# Mutating an antibody against a bacterial aspartyl protease

The target is a bacterial aspartyl protease: MDVRGTVSRRDGRGKAIRVRFLVDTGAVYSVLPRRVWHALGLRPERTAEFSLADGSSIGRGVSECRFTLAGMTATSPVVLGEADEGPLLGAVTLETLGLMVNPLNRKVYPMRLTLGALPA

The starting antibody Fv, numbered sequentially along each chain: VH: QVQLVQSGAEVKKPGASVKVSCKASGYTFTSYPIHWVRQAPGQGLEWMGYINANNGKTKYAQNFQDRVTMTRDTSISTAYMELSRLRSDDTAVYYCARLRILGGRPTGFAYWGQGTTVTVSS VL: DIVMSQSPSSLSASVGDRVTITCKSSQSLYYSGYGRDLLAWYQQKPGKSPKLLIYWASSLQSGVPDRFSGSGSGTDFTLTISSLQPEDFATYYCQQLYGPYTFGQGTKLEIK

Structure prediction before any mutation:
């Protein structure tokens, strides 16, 4: 399941880049391919290890960028992918944008938010 | 382009040790573990273990637990596999390999070294 | 721990034939954390490193001809070559990616 949106720098510099994300609610963080985060001029702010099913891990840089999709915009953490990785939309970005995935039709839609509270 | 280039062929006697190197290029070395797989003549593929290239943590297949040591040198993007107390049935081609990750998930070993032939004979 | 059994151990076929190779695992390879069967297929020619053909049971690796396909789920998997070419003689291996990694014993495909 794919969803189209844009990513841009948090500081507003440069152009927004259009991205076709694979939606993956099982993933914690969204991933940008190397071409995209290089074009945005993102740099790793920290390094994180991500576990695989076999107990091994992979290391990745983590940064932040602005996501715009389904009429919603927010800044979210993002994993800086290697050249052979594709764009992934993860749970943290979906929740930060206030979006859910409908499992029956596999479309992204706004979630209801509690009045007077911010999503965590 | 991802490349894994291994050290050359080795001839060893029983009881000796061998250390095979695997130099990585074309990607960030510390971002992926390096796996080792061997293949005895006329036989199938046997996974030996991996090393986390960033922190040096290892996991070894049970058959090799007491004889294998995997290390790496991040300054030259190189992984090493050392097998001790060699026996004639350790004669094999030894490969290093790296996973391809797609959408945060492993697909398979998309990248392999050329192999290092180790012959153990008296 | 996971045992991978391939069938047949060897076979001969002619150019243009449809060939199937089966692989059975001792436990399900479906991993709900990824929503995938963690099963790969490799081709290996004499003196060469293995080449990844199929991942996640049915996904075609980049650069692999579309005459190769994978099917199956859970414990039973099949590699199919729809129209055999002379360059397809090789040994084929299945592999599980749960870890500790294990491979099938291999299937040697000979061209008549």
């Amino acid at each position: 399941m794919d969803v189209r949106g844009t990513v841009s720098r948090r500081d507003g510099r440069g152009k927004a880049i259009r991205v076709r994300f694979l939606v993956d609610t099982g993933a914690v963080y969204s991933v940008l391919p190397r071409r995209v985060w290089h074009a945005l001029g993102l740099r790793p702010e920290r390094t994180a290890e991500f576990s695989l099913a076999d107990g091994s891990s992979i290391g990745r840089g983590v940064s932040e960028c602005r996501f715009t999709l389904a009429g919603m915009t927010a800044t979210s953490p993002v994993v800086l992918g290697e050249a052979d990785e594709g764009p992934l939309l993860g749970a943290v970005t979906l929740e930060t944008l206030g979006l859910m995935v409908n499992p029956l039709n596999r479309k992204v839609y706004p979630m209801r938010l509690t009045l007077g509270a911010l999503p965590a | 382009q991802v490349q894994l280039v291994q050290s050359g062929a080795e001839v060893k006697k029983p009881g000796a040790s061998v250390k095979v190197s695997c130099k990585a290029s074309g990607y960030t070395f510390t971002s992926y573990p390096i796996h080792w797989v061997r293949q005895a003549p006329g036989q199938g593929l046997e996974w030996m273990g991996y090393i986390n290239a960033n922190n040096g943590k290892t996991k070894y297949a049970q058959n090799f637990q007491d004889r294998v040591t995997m290390t790496r040198d991040t300054s030259i993007s190189t992984a090493y596999m050392e097998l001790s107390r060699l026996r004639s049935d350790d004669t094999a081609v030894y490969y290093c390999a790296r996973l391809r990750i797609l959408g945060g998930r492993p697909t398979g070993f998309a990248y392999w070294g050329q192999g290092t032939t180790v012959t153990v004979s008296s | 721990d996971i045992v991978m059994s391939q069938s047949p151990s060897s076979l001969s076929a002619s150019v243009g034939d449809r060939v199937t190779i089966t692989c059975k695992s001792s436990q399900s390879l479906y991993y709900s954390g990824y929503g995938r069967d963690l099963l790969a297929w490799y081709q290996q020619k004499p003196g060469k490193s293995p080449k990844l053909l199929i991942y996640w049971a049915s996904s075609l690796q980049s650069g692999v001809p579309d005459r190769f396909s994978g099917s199956g789920s859970g414990t039973d998997f099949t590699l199919t070559i729809s129209s055999l070419q002379p360059e397809d003689f090789a040994t084929y291996y299945c592999q599980q990616l749960y870890g500790p990694y294990t491979f099938g014993q291999g299937t040697k495909l000979e061209i008549k």

All structures and changes in binding described here are computed predictions, not measurements.

## Design 1

Heavy-chain Pro106 only grazes target Leu52. If we introduce Pro106Glu, does predicted binding go down?

Prediction: No, it holds about steady, and the starting design remains the running best. Glu106 rests against target Leu52 and Ala53 and hydrogen-bonds to the backbone of Ala53 and Asp54. Repulsion from Asp54 may offset those gains.

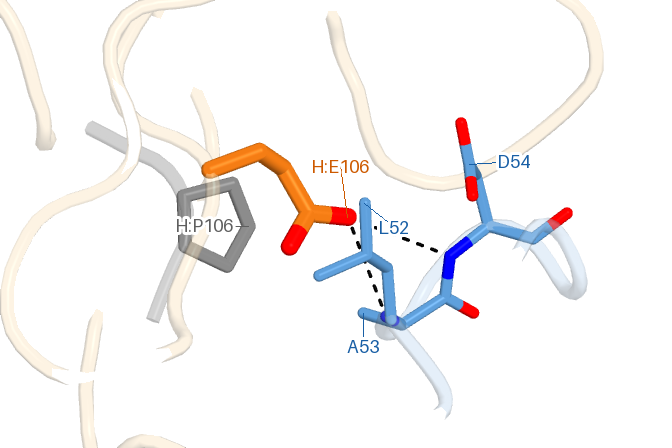
Heavy-chain Pro106Glu, with the old side chain gray, the new one orange, and target Leu52, Ala53 and Asp54 blue. The close-ups each come from a single predicted structure, whose polar contacts are dashed; the text follows the consensus of the predictions, so the two can differ.

## Design 2

Heavy-chain Arg100 brushes target Asp84, and light-chain Tyr98 skims target Ala53 and Asp54. Do Arg100Leu and Tyr98Phe leave predicted binding unchanged?

Prediction: Yes, essentially, and neither is kept. Leu100 settles against target Asp84, while Phe98 stays peripheral.

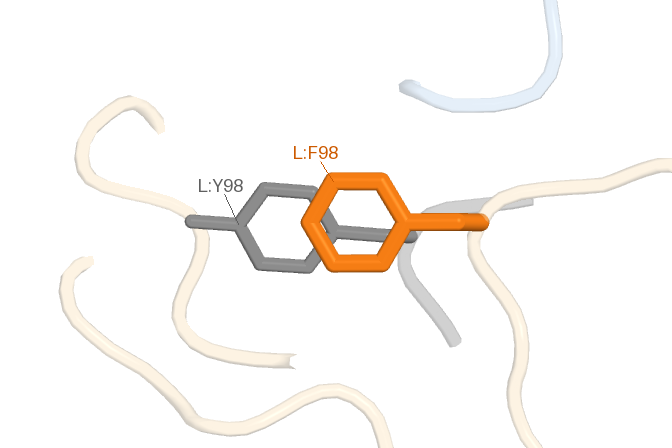
Light-chain Tyr98Phe, with no target residue near enough to show.

## Design 3

Heavy-chain Pro33 lightly contacts the target strand from Ser56 to Ile58. Is the predicted effect of Pro33Asn plus light-chain Tyr98Phe on affinity positive, negative, or null?

Prediction: Positive, and both join the running best. Asn33 hydrogen-bonds to target Ser56, which a proline ring cannot do, while Phe98 remains marginal. That bond plausibly helps, but neither mutation is tested alone.

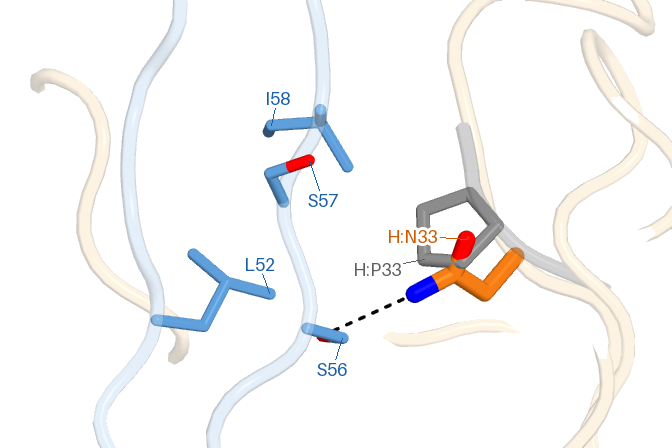
Heavy-chain Pro33Asn beside target Ser56, Ser57 and Ile58.

## Design 4

Light-chain Tyr101 lies against target Asp54 and hydrogen-bonds to it. With Tyr101Asn, does predicted binding go down?

Prediction: Yes, it drops, so the tyrosine stays. Asn101 has no lasting target contact, probably because it is too short. The salt bridge from heavy-chain Arg98 to target Asp84 also disappears.

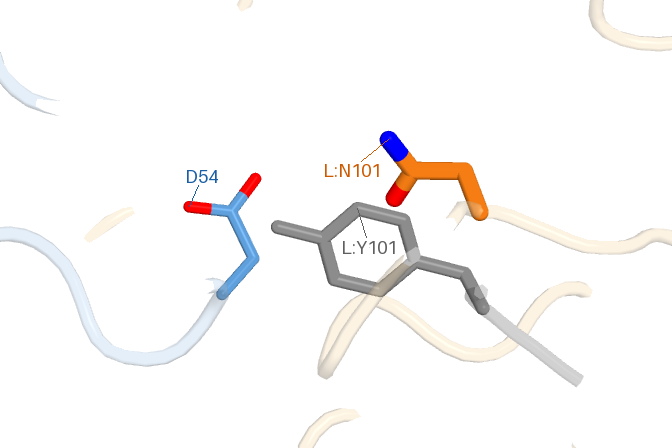
Light-chain Tyr101Asn and target Asp54.

## Design 5

Heavy-chain Asn33 hydrogen-bonds to target Ser56, and heavy-chain Leu102 meets target Leu88. Do Asn33Phe and Leu102Arg leave predicted binding unchanged?

Prediction: No, it falls sharply, and both are discarded. Phe33 presses on target Ser56 and Ser57 without the hydrogen bond, and Arg102 finds no stable partner. A nonpolar ring among serines and a charge replacing a hydrophobic contact could each contribute.

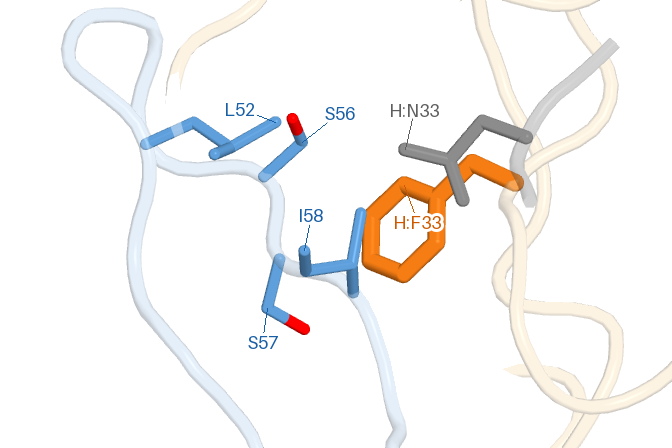
Heavy-chain Asn33Phe beside target Ser56, Ser57 and Ile58.

## Design 6

Light-chain Tyr34 covers target Ala53 and hydrogen-bonds to its backbone. Is the predicted effect of Tyr34Ser on affinity positive, negative, or null?

Prediction: Negative, so the running best stands. Ser34 keeps neither contact, presumably lacking the reach. Elsewhere, heavy-chain Thr28 stops hydrogen-bonding to target Glu82.

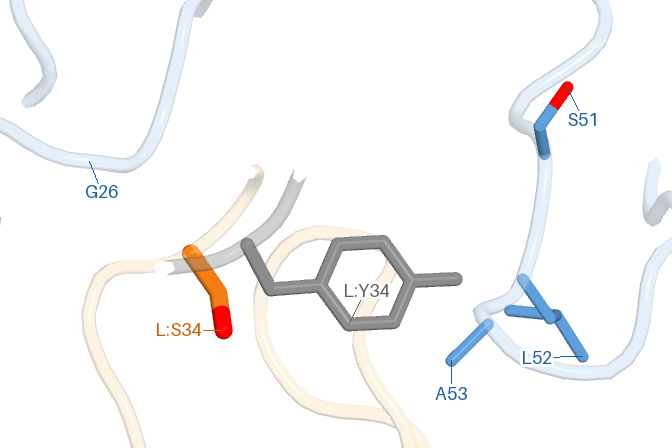
Light-chain Tyr34Ser near target Ser51, Leu52 and Ala53.

## Design 7

Heavy-chain Ile101 sits against target Ile58, while light-chain Leu97 just reaches target Ala53. If we introduce Ile101Val and Leu97Tyr, does predicted binding go down?

Prediction: Yes, it drops, and neither is kept. Val101 still meets Ile58, but Tyr97 has no consistent target contact. A smaller hydrophobic surface or a poorly accommodated ring could be responsible, though the contacts do not settle it.

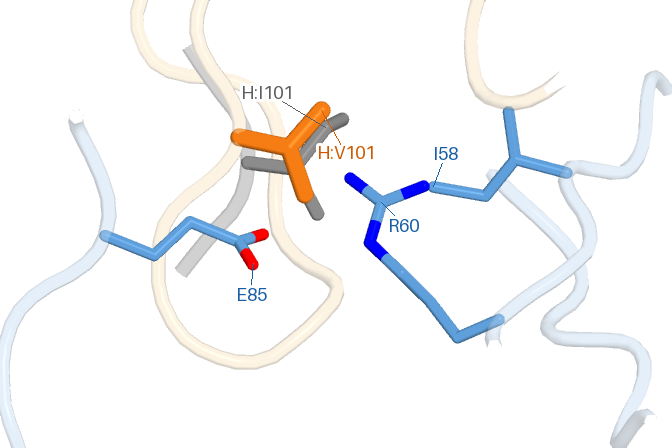
Heavy-chain Ile101Val with target Ile58, Arg60 and Glu85.

## Design 8

Light-chain Tyr34 engages target Ala53, which light-chain Leu97 only brushes. Do Tyr34Val and Leu97Val leave predicted binding unchanged?

Prediction: No, it falls steeply, and both are dropped. Val34 loses hold of Ala53, and Val97 stays marginal. Target Asp84 also loses its packing with heavy-chain Tyr111, and its salt bridge shifts from heavy-chain Arg98 to Arg100. Given Design 6, removing Tyr34 probably explains part of the decline.

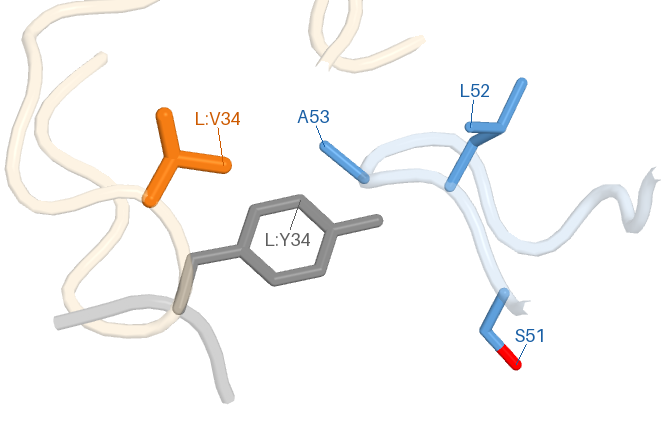
Light-chain Tyr34Val near target Ser51, Leu52 and Ala53.

## Design 9

Heavy-chain Leu102 contacts target Leu88, and heavy-chain Gly104 skims target Phe50 and Leu52. Is the predicted effect of Leu102Lys plus Gly104Trp on affinity positive, negative, or null?

Prediction: Negative, and neither is kept. Trp104 nestles against target Val31, Phe50 and Val79, but Lys102 gives up Leu88. As in Design 5, a charge displaces a hydrophobic contact, a possible cost that neither design isolates.

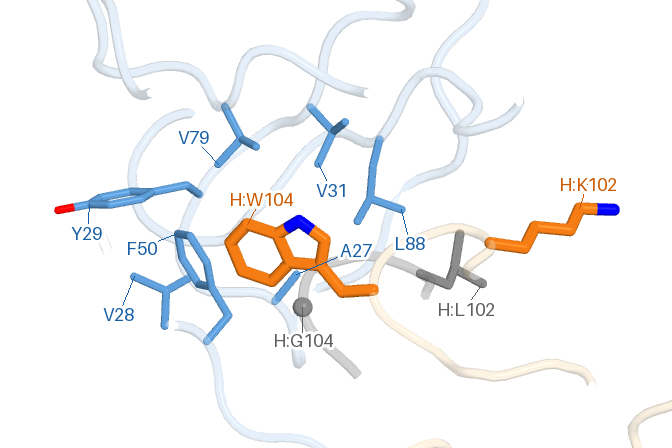
Heavy-chain Gly104Trp and Leu102Lys with target Val31, Phe50, Val79 and Leu88.

## Design 10

Heavy-chain Tyr32 hydrogen-bonds to target Arg60 and Glu85 and leans on Arg60 and Glu82. With Tyr32Asn, does predicted binding go down?

Prediction: No, it goes up, making this the running best. Asn32 retains only the Arg60 hydrogen bond, while heavy-chain Ser31 gains a bond to target Glu82. The compact amide may let the antibody loop fit more comfortably.

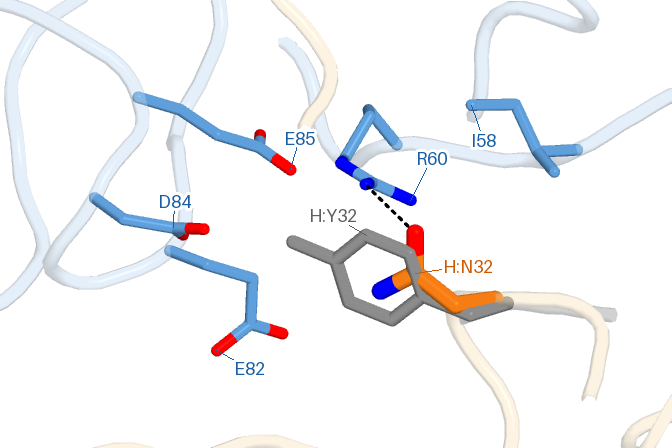
Heavy-chain Tyr32Asn among target Arg60, Glu82, Asp84 and Glu85.

## Design 11

Heavy-chain Ser31 hydrogen-bonds to target Glu82 and, through its backbone, Arg60. Heavy-chain Arg98 forms a salt bridge with target Asp84. Do Ser31Asp and Arg98Asn leave predicted binding unchanged?

Prediction: No, it goes down, and both are discarded. Asp31 preserves the backbone bond but puts negative charge beside Glu82, and Asn98 loses the salt bridge. Both seem poorly suited to this acidic target loop.

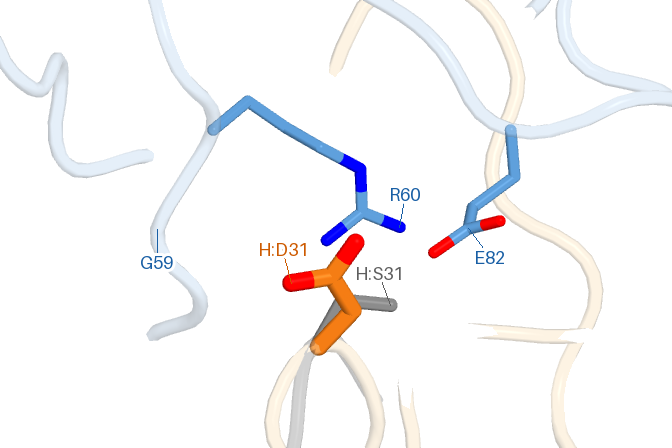
Heavy-chain Ser31Asp beside target Gly59, Arg60 and Glu82.

## Design 12

Heavy-chain Tyr27 rests on target Glu82, and light-chain Phe98 grazes target Ala53 and Asp54. Is the predicted effect of Tyr27Asn plus Phe98Lys on affinity positive, negative, or null?

Prediction: Roughly null, so the running best stands. Asn27 keeps the Glu82 contact and hydrogen-bonds to target Asp84, while Lys98 stays peripheral. Any gain may be cancelled as heavy-chain Asn32 and Arg98 lose their bonds to target Arg60 and Asp84, respectively.

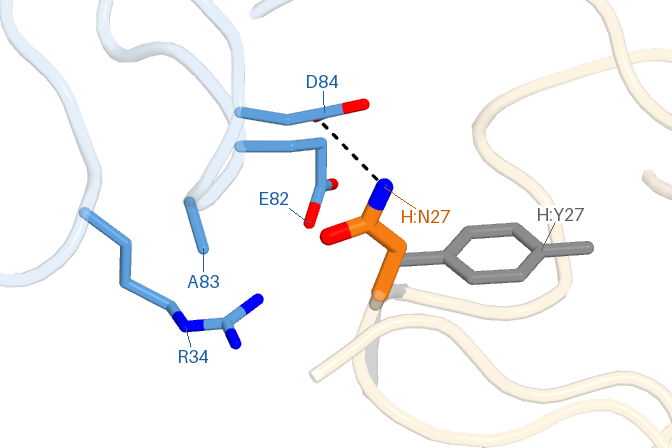
Heavy-chain Tyr27Asn with target Arg34, Glu82 and Asp84.

## Design 13

Heavy-chain Arg100 now hydrogen-bonds to the backbone of target Asp84, and heavy-chain Pro106 lies against target Leu52. If we combine Arg100Leu and Pro106Glu, does predicted binding go down?

Prediction: No, it rises, and both enter the running best. Leu100 only brushes Asp84, while Glu106 keeps the Leu52 contact and hydrogen-bonds to the backbone of target Ala53. Heavy-chain Val2 now meets Asp84, and light-chain Tyr34 releases Ala53. These mutations bring no predicted gain in Designs 1 and 2, so the benefit may depend on their pairing or on the mutations kept since.

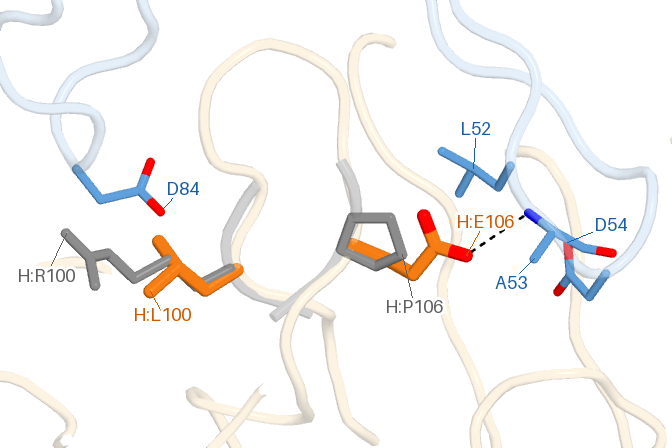
Heavy-chain Pro106Glu and Arg100Leu with target Leu52, Ala53, Asp54 and Asp84.

## Design 14

Light-chain Arg36 scarcely reaches target Asp24. Does Arg36Glu leave predicted binding unchanged?

Prediction: Yes, about unchanged, and it is not kept. Glu36 makes no persistent target contact, so the position is probably too remote for charge reversal to matter.

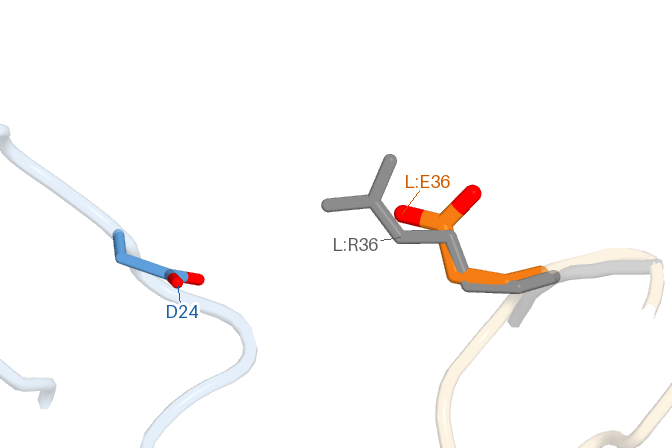
Light-chain Arg36Glu and target Asp24.

## Design 15

Heavy-chain Asn32 hydrogen-bonds to target Arg60, while heavy-chain Tyr111 rests on and hydrogen-bonds to target Asp84. Is the predicted effect of Asn32Arg plus Tyr111Lys on affinity positive, negative, or null?

Prediction: Strongly negative, and both are discarded. Arg32 forms a salt bridge with target Glu85 but sits near the likewise positive Arg60, and Lys111 loses Asp84. Repulsion and lost contacts probably outweigh the new bridge.

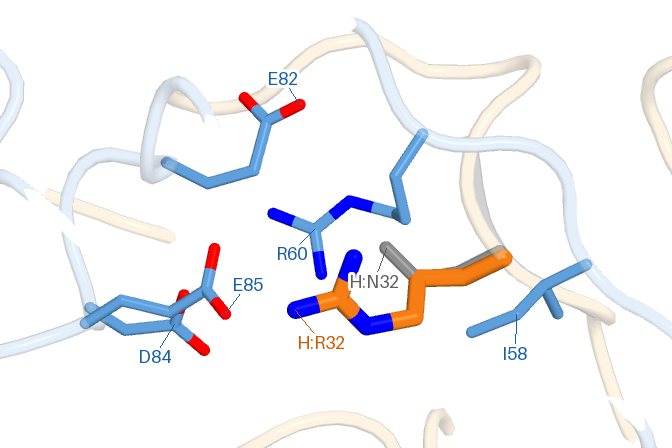
Heavy-chain Asn32Arg among target Arg60, Glu82, Asp84 and Glu85.

## What this target wants

The overall best is Design 13: VH: QVQLVQSGAEVKKPGASVKVSCKASGYTFTSNNIHWVRQAPGQGLEWMGYINANNGKTKYAQNFQDRVTMTRDTSISTAYMELSRLRSDDTAVYYCARLLILGGRETGFAYWGQGTTVTVSS VL: DIVMSQSPSSLSASVGDRVTITCKSSQSLYYSGYGRDLLAWYQQKPGKSPKLLIYWASSLQSGVPDRFSGSGSGTDFTLTISSLQPEDFATYYCQQLFGPYTFGQGTKLEIK

It carries heavy-chain Tyr32Asn, Pro33Asn, Arg100Leu and Pro106Glu, plus light-chain Tyr98Phe. It is predicted to bind far better than the start, with a confidently modelled interface.

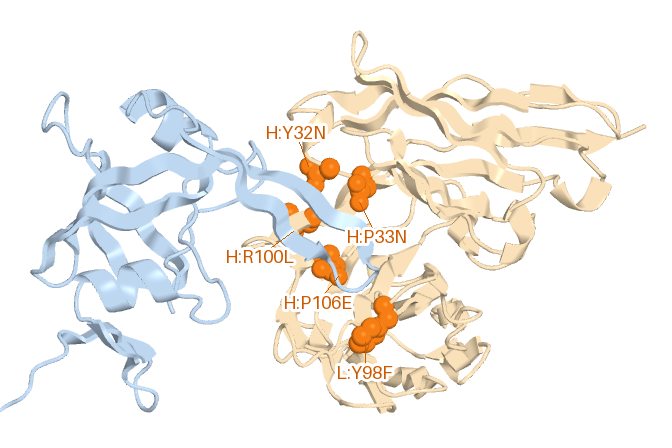
The final complex, with the target pale blue, the antibody pale orange and mutated side chains as orange spheres.

Along the target strand from Ser56 to Arg60, the predictions favor small, neutral hydrogen-bonding residues at heavy-chain positions 31 to 33, with hydrophobic heavy-chain Ile101 against Ile58. Target acids are met by well-placed partners: heavy-chain Arg98 and Tyr111 for Asp84, heavy-chain Thr28 and Ser31 for Glu82, and light-chain Tyr101 for Asp54. Heavy-chain Arg105 pairs with target Asp24, though no design tests it.

The predictions also favor heavy-chain Leu100 and Glu106 together, and keeping heavy-chain Leu102 hydrophobic. They disfavor shortening light-chain Tyr101 or Tyr34, although the latter is tested only while it still holds target Ala53. Judging from paired mutations, they also argue against an aromatic ring at heavy-chain position 33, negative charge beside target Glu82, and positive charge beside target Arg60.